Scientist: How does a binder grip a surface crowded with positive charges and interspersed with greasy side chains? That is the problem at this site on an ASCH domain-containing protein from Paenibacillaceae.

The target is: MKVITIRQPWATLIALGEKRYETRSWQTAHRGVLAIHAGQTLDQLACRQEPIATMLQQYGFTAKTLPLGAVIATCQLVDCLRVAADKDGRAWLERFGADTVAVDGNEYRFGDYAAGRYAWELREVTPVRPSKVKGRLSLWEWDPPAGLLEDLPGLR

The 68-residue starting minibinder is: KINFMNFNDEKMEILIRLLLKQGMNEEEVKEKIKELLEKYGQPGMFADEDDRELFDDQFEEVMAKVKQ

The predicted pose of the binder on its target:
Amino acid sequence: MKVITIRQPWATLIALGEKRYETRSWQTAHRGVLAIHAGQTLDQLACRQEPIATMLQQYGFTAKTLPLGAVIATCQLVDCLRVAADKDGRAWLERFGADTVAVDGNEYRFGDYAAGRYAWELREVTPVRPSKVKGRLSLWEWDPPAGLLEDLPGLR
Amino acid sequence: KINFMNFNDEKMEILIRLLLKQGMNEEEVKEKIKELLEKYGQPGMFADEDDRELFDDQFEEVMAKVKQ
Repeated sequence: MKVITIRQPWATLIALGEKRYETRSWQTAHRGVLAIHAGQTLDQLACRQEPIATMLQQYGFTAKTLPLGAVIATCQLVDCLRVAADKDGRAWLERFGADTVAVDGNEYRFGDYAAGRYAWELREVTPVRPSKVKGRLSLWEWDPPAGLLEDLPGLR
Repeated sequence: KINFMNFNDEKMEILIRLLLKQGMNEEEVKEKIKELLEKYGQPGMFADEDDRELFDDQFEEVMAKVKQ
């Protein structure tokens, strides 16, 4: 299973469905299943800034209770869009030779949308019980523990 | 050879062993691997602080295994 390591609190914002794009300086051709790994690094200043601070509180998280060094969700990586422009709290993303997608509000605040960067579009985010594992650079391969998906409602 | 598009611990270990054998010290090995990843893997990857930090942690772990 492909995994991406993300700094807290942004990894938990993805797991909660509040952050739908992961922004990176690099693109990927990977599509399909992606595990979201919360790294060992917690950005304490980000946890105190709005809207993150209020959002974490509403979900019952504190900086101290955020999972670290663990896979915390799975999702579908459905597209990798290039950031074409970033102005006045709004970014415009290009789908490969197609429509422009606008990003603003909380989503814009949850990423770095400098022009020339990439936004990885995430769908079907499913929280999982935290699975402790060391983070790695890039997209890395992980053999999930037996029963990872069986901990979810609606066993298939 | 090494496919830098799917870089992992095994590939990093191969590179570390190779570059040490060529007479590089650990810091030179670290910088050379970053250069190769920039050129042949994910151009622009190390513009992100998150990716620099993950690389440093992974490099230290694999280097420790090589030195054991």

Colleague: Its loop and third helix make most of the contacts. Structures and outcomes here all come from prediction, with nothing measured in a lab.

Scientist: Rate binder aspartate 50 to isoleucine: helps, hurts or neutral?

Colleague: It helps greatly, by prediction, and becomes the parent sequence, our best so far. Ile50 gives up a salt bridge to target Arg7 but still packs against it, and binder Leu54 gains contact with target Gly135. Perhaps a hydrocarbon is cheaper to bury here than a charge.

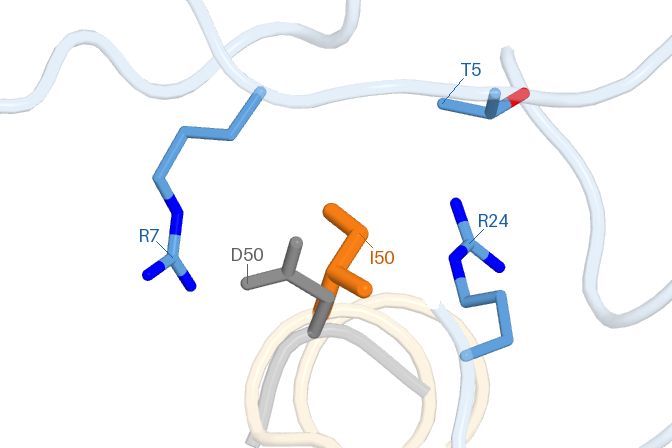
Aspartate 50 to isoleucine near target Thr5, Arg7 and Arg24, with the old side chain gray, the new orange and the target blue. Only one of the repeated predictions is pictured each time, with dashes for its possible hydrogen bonds; some don't hold up in repeat predictions, and the text doesn't count them.

Scientist: Would aspartate 48 to glutamate, aspartate 51 to lysine and leucine 54 to tyrosine help or hurt?

Colleague: Hurt badly, the model says, and it finds no reliable binding arrangement. In the parent sequence, Asp48 pairs with target Arg117, Asp51 pairs with target Arg24, and Leu54 nestles against target Leu137. Charge reversal or crowding could be responsible.

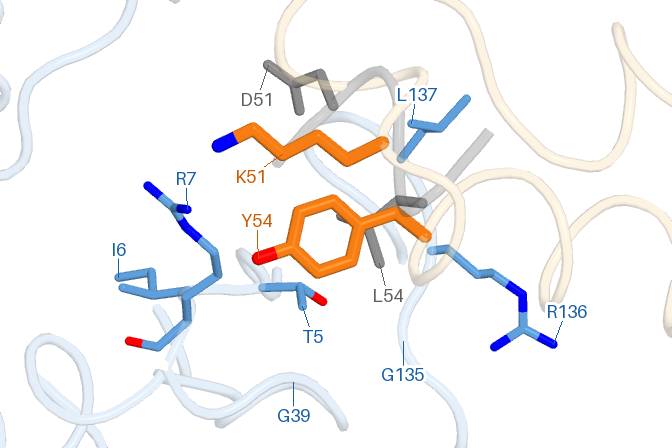
Leucine 54 to tyrosine and aspartate 51 to lysine near target Arg7, Arg136 and Leu137.

Scientist: How would a candidate with phenylalanine 46 to methionine, aspartate 48 to tyrosine and aspartate 51 to isoleucine fare?

Colleague: Likely far worse, again without a dependable placement. Both acids go, so neither salt bridge can form, and Phe46's ring no longer covers target Leu137.

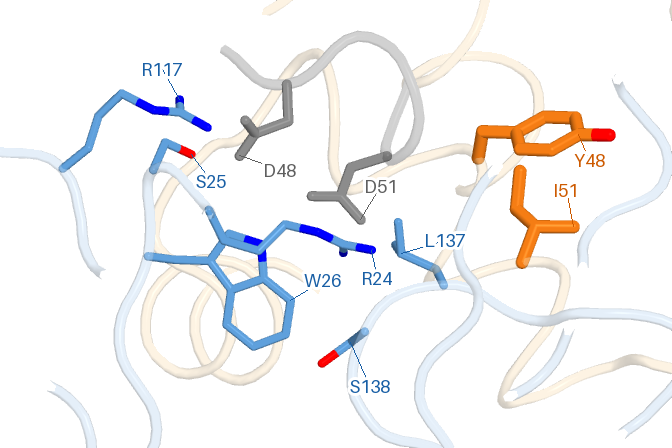
Aspartate 48 to tyrosine and aspartate 51 to isoleucine, overlaid on the earlier pose, near target Arg24, Trp26 and Arg117.

Scientist: Do glutamate 49 to serine, phenylalanine 55 to methionine and glutamate 60 to lysine damage binding?

Colleague: They don't; predicted binding improves, and all three enter the parent sequence. Ser49 replaces a salt bridge to target Arg7 with a hydrogen bond, Met55 keeps the packing on target Leu137, and position 60 has no steady contact. The credit can't be divided.

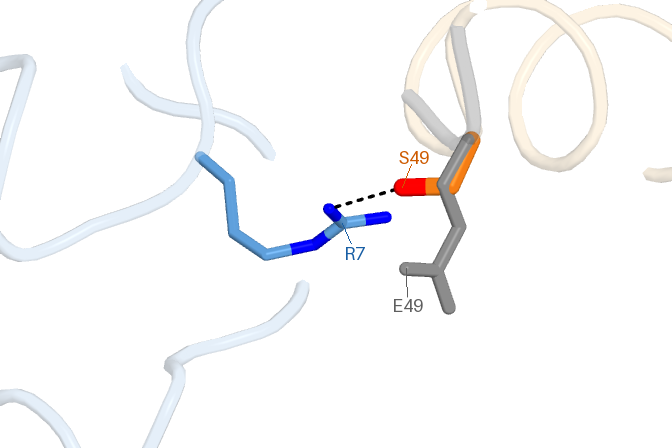
Glutamate 49 to serine beside target Arg7.

Scientist: True or false: glutamine 42 to methionine outperforms the parent sequence.

Colleague: False, they tie in the prediction, so we keep glutamine. Both rest on target Trp26. Met42 also reaches target Ser138, but binder Met45 loses that contact, perhaps an even trade.

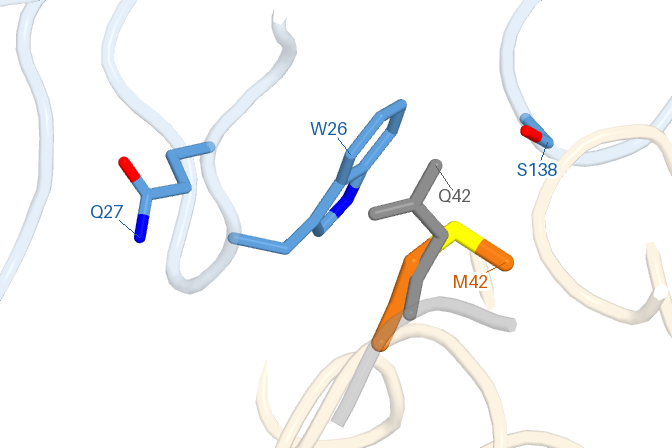
Glutamine 42 to methionine near target Trp26 and Ser138.

Scientist: How do you rate glycine 44 to isoleucine, methionine 45 to arginine and glutamate 53 to aspartate?

Colleague: They are predicted to hurt severely. Ile44 gains packing but loses glycine's backbone hydrogen bond to target Ser25, and Arg45 leaves target Trp26. The shorter Asp53 still pairs with target Arg7 but misses target Thr41.

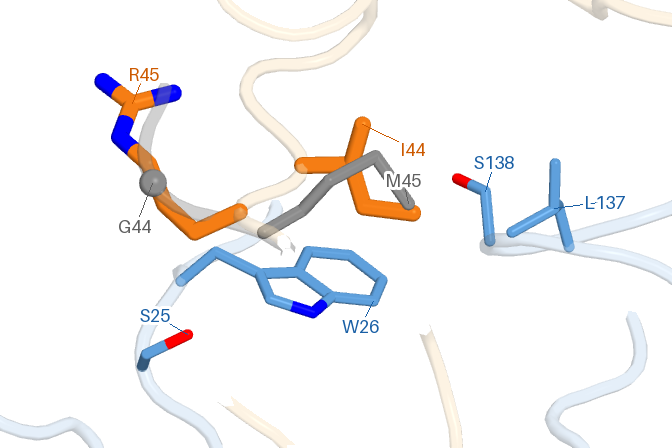
Methionine 45 to arginine and glycine 44 to isoleucine near target Ser25, Trp26 and Leu137.

Scientist: Would aspartate 48 to glutamine alone help or hurt?

Colleague: Hurt, according to the model. Gln48 still hydrogen-bonds to target Ser25, but the salt bridge to target Arg117 becomes a neutral hydrogen bond. That suggests the charge matters, though the extra length may too.

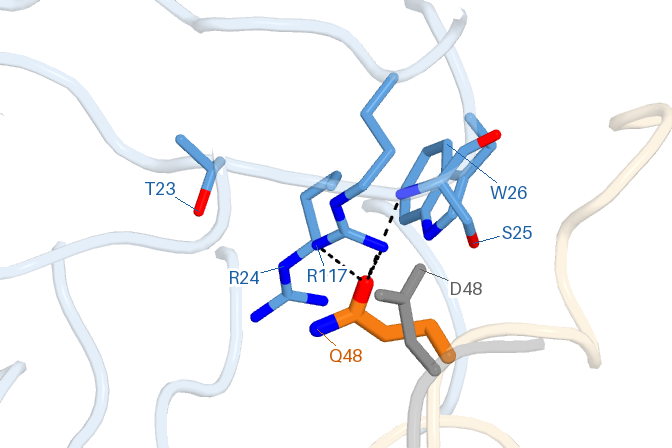
Aspartate 48 to glutamine near target Arg24, Ser25 and Arg117.

Scientist: Suppose the binder carries phenylalanine 46 to leucine, aspartate 48 to glutamate and glutamate 61 to lysine?

Colleague: Expect it to fare far worse. Glu48 keeps the salt bridge, but Leu46 only grazes target Leu137. Lys61 abandons salt bridges to target Lys134 and Arg136 and sits near that arginine, which probably repels it. Binder Asp9 and Gln58 lose packing there too.

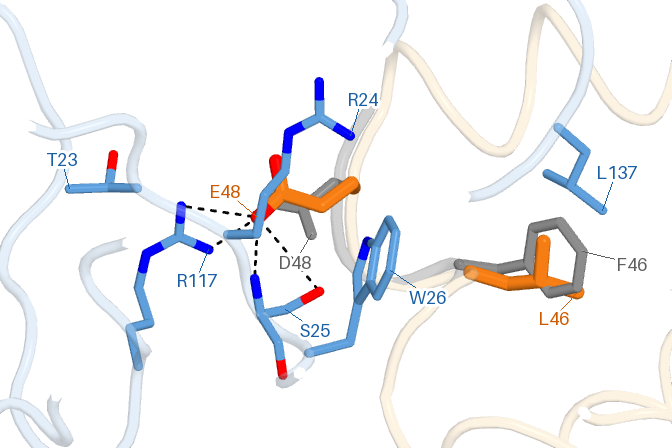
Aspartate 48 to glutamate and phenylalanine 46 to leucine near target Ser25, Arg117 and Leu137.

Scientist: Does binding suffer with aspartate 48 to serine, glutamate 53 to lysine and leucine 54 to isoleucine?

Colleague: It does, heavily in the prediction, with no trustworthy complex emerging. The acids that paired with target Arg117 and Arg7 are gone, and isoleucine's branching might fit poorly where Leu54 sat.

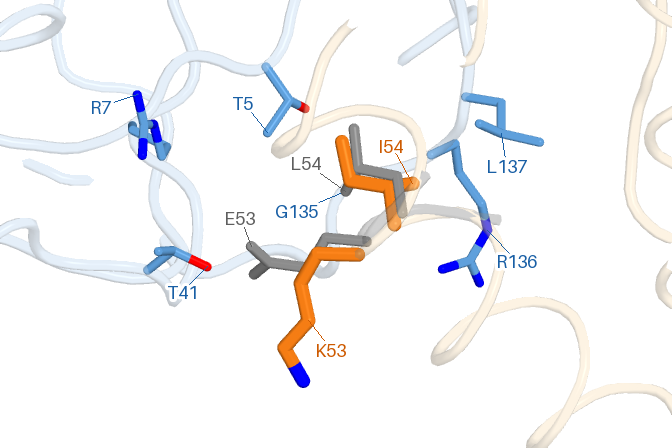
Leucine 54 to isoleucine and glutamate 53 to lysine near target Arg7, Thr41 and Leu137.

Scientist: True or false: leucine 37 to isoleucine, isoleucine 50 to aspartate and leucine 54 to threonine beat the parent sequence.

Colleague: False, they are predicted to fall far short. Asp50 forms salt bridges with target Arg7 and Arg24, yet lies near the like-charged target Glu22. The smaller Thr54 loses target Gly135, while position 37 still just brushes target Leu137.

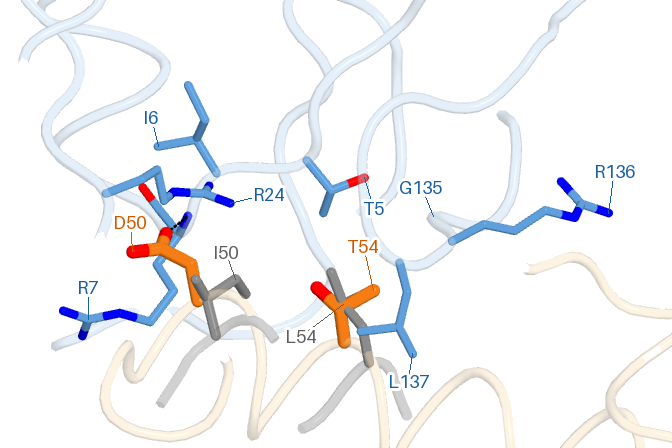
Isoleucine 50 to aspartate and leucine 54 to threonine near target Thr5, Arg7 and Arg24.

Scientist: Rate glutamine 42 to serine, serine 49 to glutamate and methionine 55 to phenylalanine.

Colleague: They hurt the modelled binding. Ser42 still touches target Trp26 and Phe55 target Leu137. Glu49 regains its salt bridge to target Arg7, but binder Ile50 stops packing there, so the two may compete.

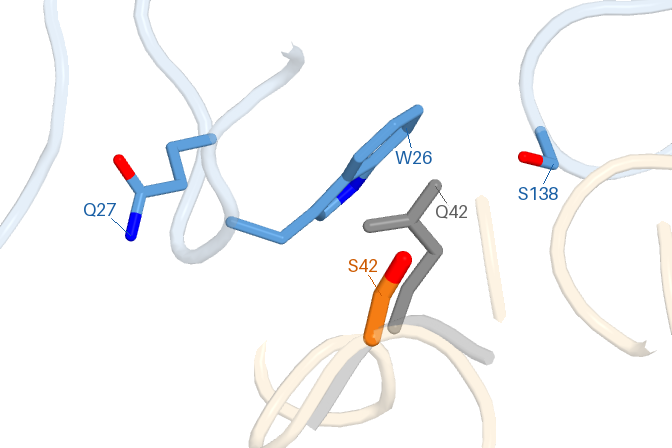
Glutamine 42 to serine near target Trp26 and Ser138.

Scientist: Would glutamine 42 to methionine, aspartate 57 to serine and glutamine 58 to arginine help or hurt?

Colleague: Hurt, by prediction. Met42 alone is neutral and position 57 has no steady contact, so suspicion falls on Arg58. It loses the hydrogen bond to target Leu137's backbone and brings positive charge near target Lys134. Binder Asp9 also loses its salt bridge to target Arg136.

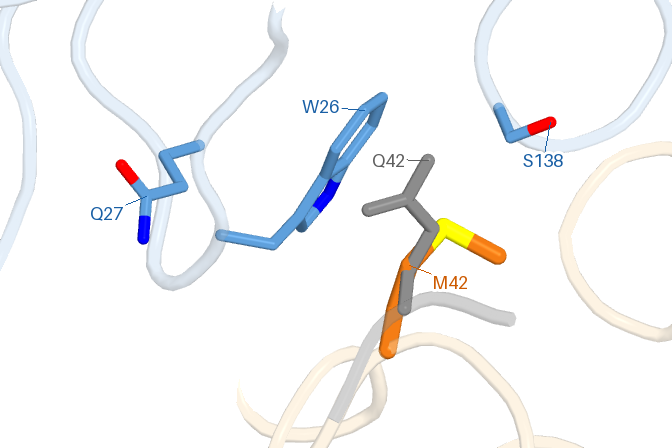
Glutamine 42 to methionine beside target Trp26, Gln27 and Ser138.

Scientist: How would lysine 1 to glutamine fare?

Colleague: Likely on par with the parent sequence, which stays. Neither residue steadily touches the target.

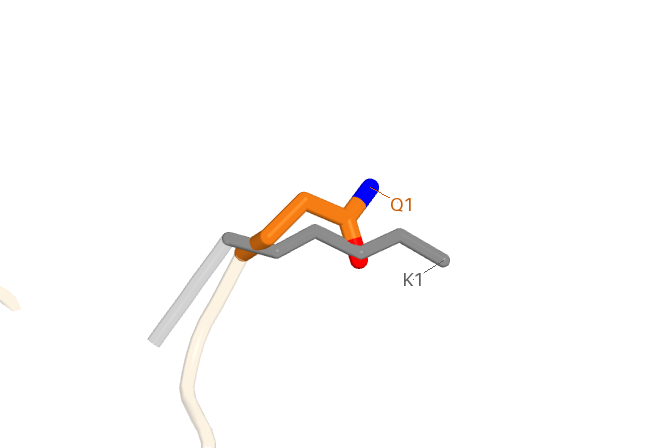
Lysine 1 to glutamine, with no target residue close enough to draw.

Scientist: Do isoleucine 14 to threonine, glutamine 42 to methionine and isoleucine 50 to aspartate damage binding?

Colleague: They do; predicted binding drops sharply, although Asp50 pairs with target Arg7 and Met42 packs on target Trp26. That fits the earlier preference for Ile50, but Thr14, with no steady target contact, might also unsettle the binder's fold.

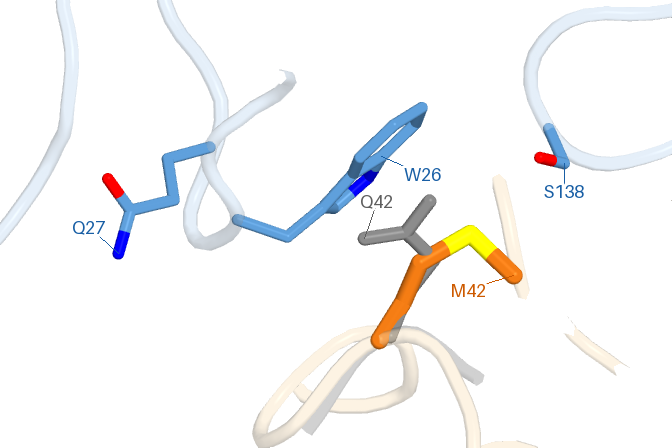
Glutamine 42 to methionine alongside target Trp26 and Ser138.

Scientist: True or false: asparagine 6 to phenylalanine, aspartate 48 to serine and glutamate 61 to methionine outperform the parent sequence.

Colleague: False, the model puts them far behind and cannot place the binder with confidence. Asn6 merely skims target Lys2, so losing the acids facing target Arg117, Lys134 and Arg136 seems the likelier cause.

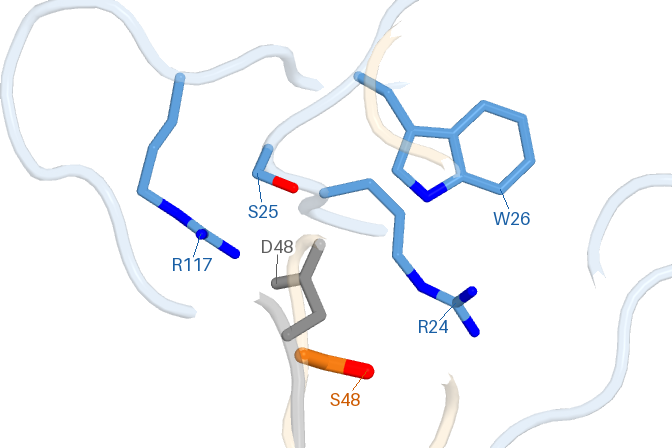
Aspartate 48 to serine, overlaid on the earlier pose, near target Ser25 and Arg117.

Scientist: What is your rating of alanine 47 to leucine?

Colleague: Neutral in the prediction, so alanine stays. Leucine turns a glancing touch on target Ser25 into packing, but a small polar residue probably offers it little.

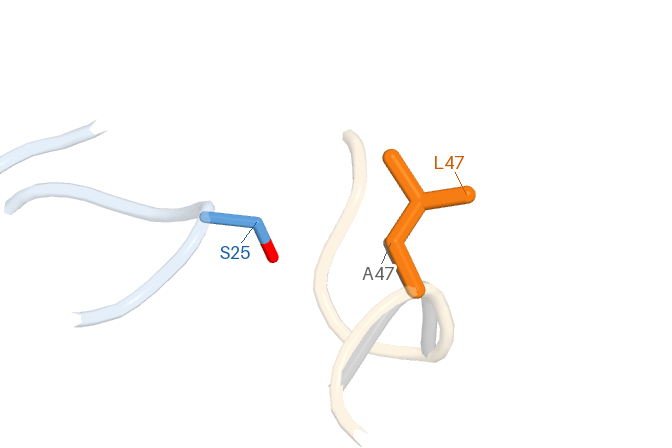
Alanine 47 to leucine beside target Ser25.

Scientist: Would leucine 18 to lysine, lysine 32 to arginine and glutamine 42 to asparagine help or hurt?

Colleague: They are predicted to help, and all join the parent sequence. Asn42 keeps the contact with target Trp26, the other two have no steady target contact, and binder Ser49 gains a backbone hydrogen bond to target Arg7. These contacts don't clearly explain the gain.

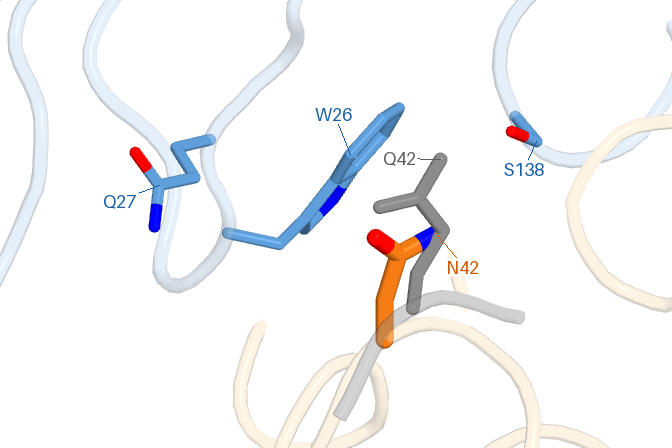
Glutamine 42 to asparagine near target Trp26 and Ser138.

Scientist: And were the binder to carry glutamate 28 to glutamine?

Colleague: Likely on par, so glutamate stays. This second-helix position makes no lasting target contact either way.

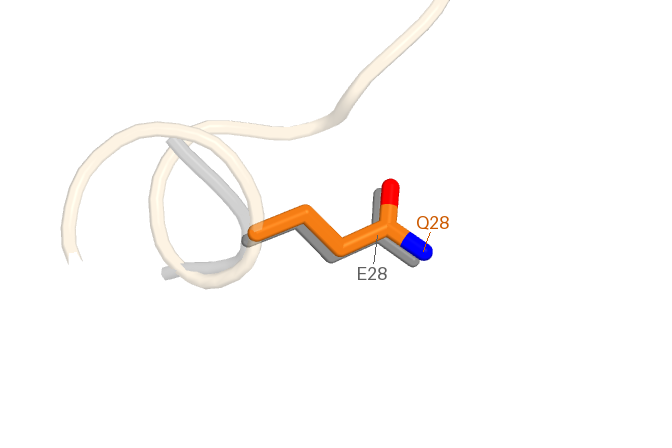
Glutamate 28 to glutamine, with no target residue close enough to draw.

Scientist: Which candidate is best overall?

Colleague: The one carrying Lys18, Arg32, Asn42, Ser49, Ile50, Met55 and Lys60. It is predicted to bind far better than the start, with a confidently modelled interface.

Its sequence is: KINFMNFNDEKMEILIRKLLKQGMNEEEVKERIKELLEKYGNPGMFADSIDRELMDDQFKEVMAKVKQ

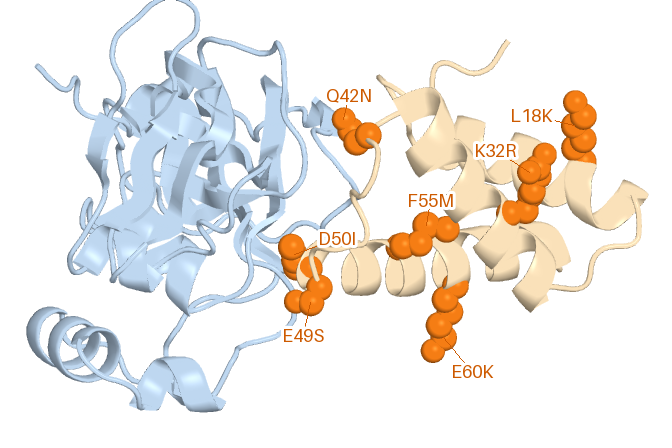
The final complex, with the target pale blue, the binder pale orange and the changed side chains as orange spheres.

Scientist: So what does this target want?

Colleague: The predictions favor well-placed acids: binder Asp48 at target Arg117, Asp51 at Arg24, Glu53 at Arg7, and Asp9 and Glu61 at Arg136. They also favor hydrophobic packing, with binder Ile50 against target Thr5 and Arg7, Met45 on Trp26, and Phe46, Leu54 and Met55 around Leu137. Binder Gly44, Ser49 and Gln58 supply hydrogen bonds. The clearest evidence is for Ile50 and Asp48, since most other positions change only in groups. The predictions argue against aspartate at 50, despite its salt bridge, against replacing Asp48, and more tentatively against positive charges at binder positions 51, 53, 58 and 61, facing this already basic surface.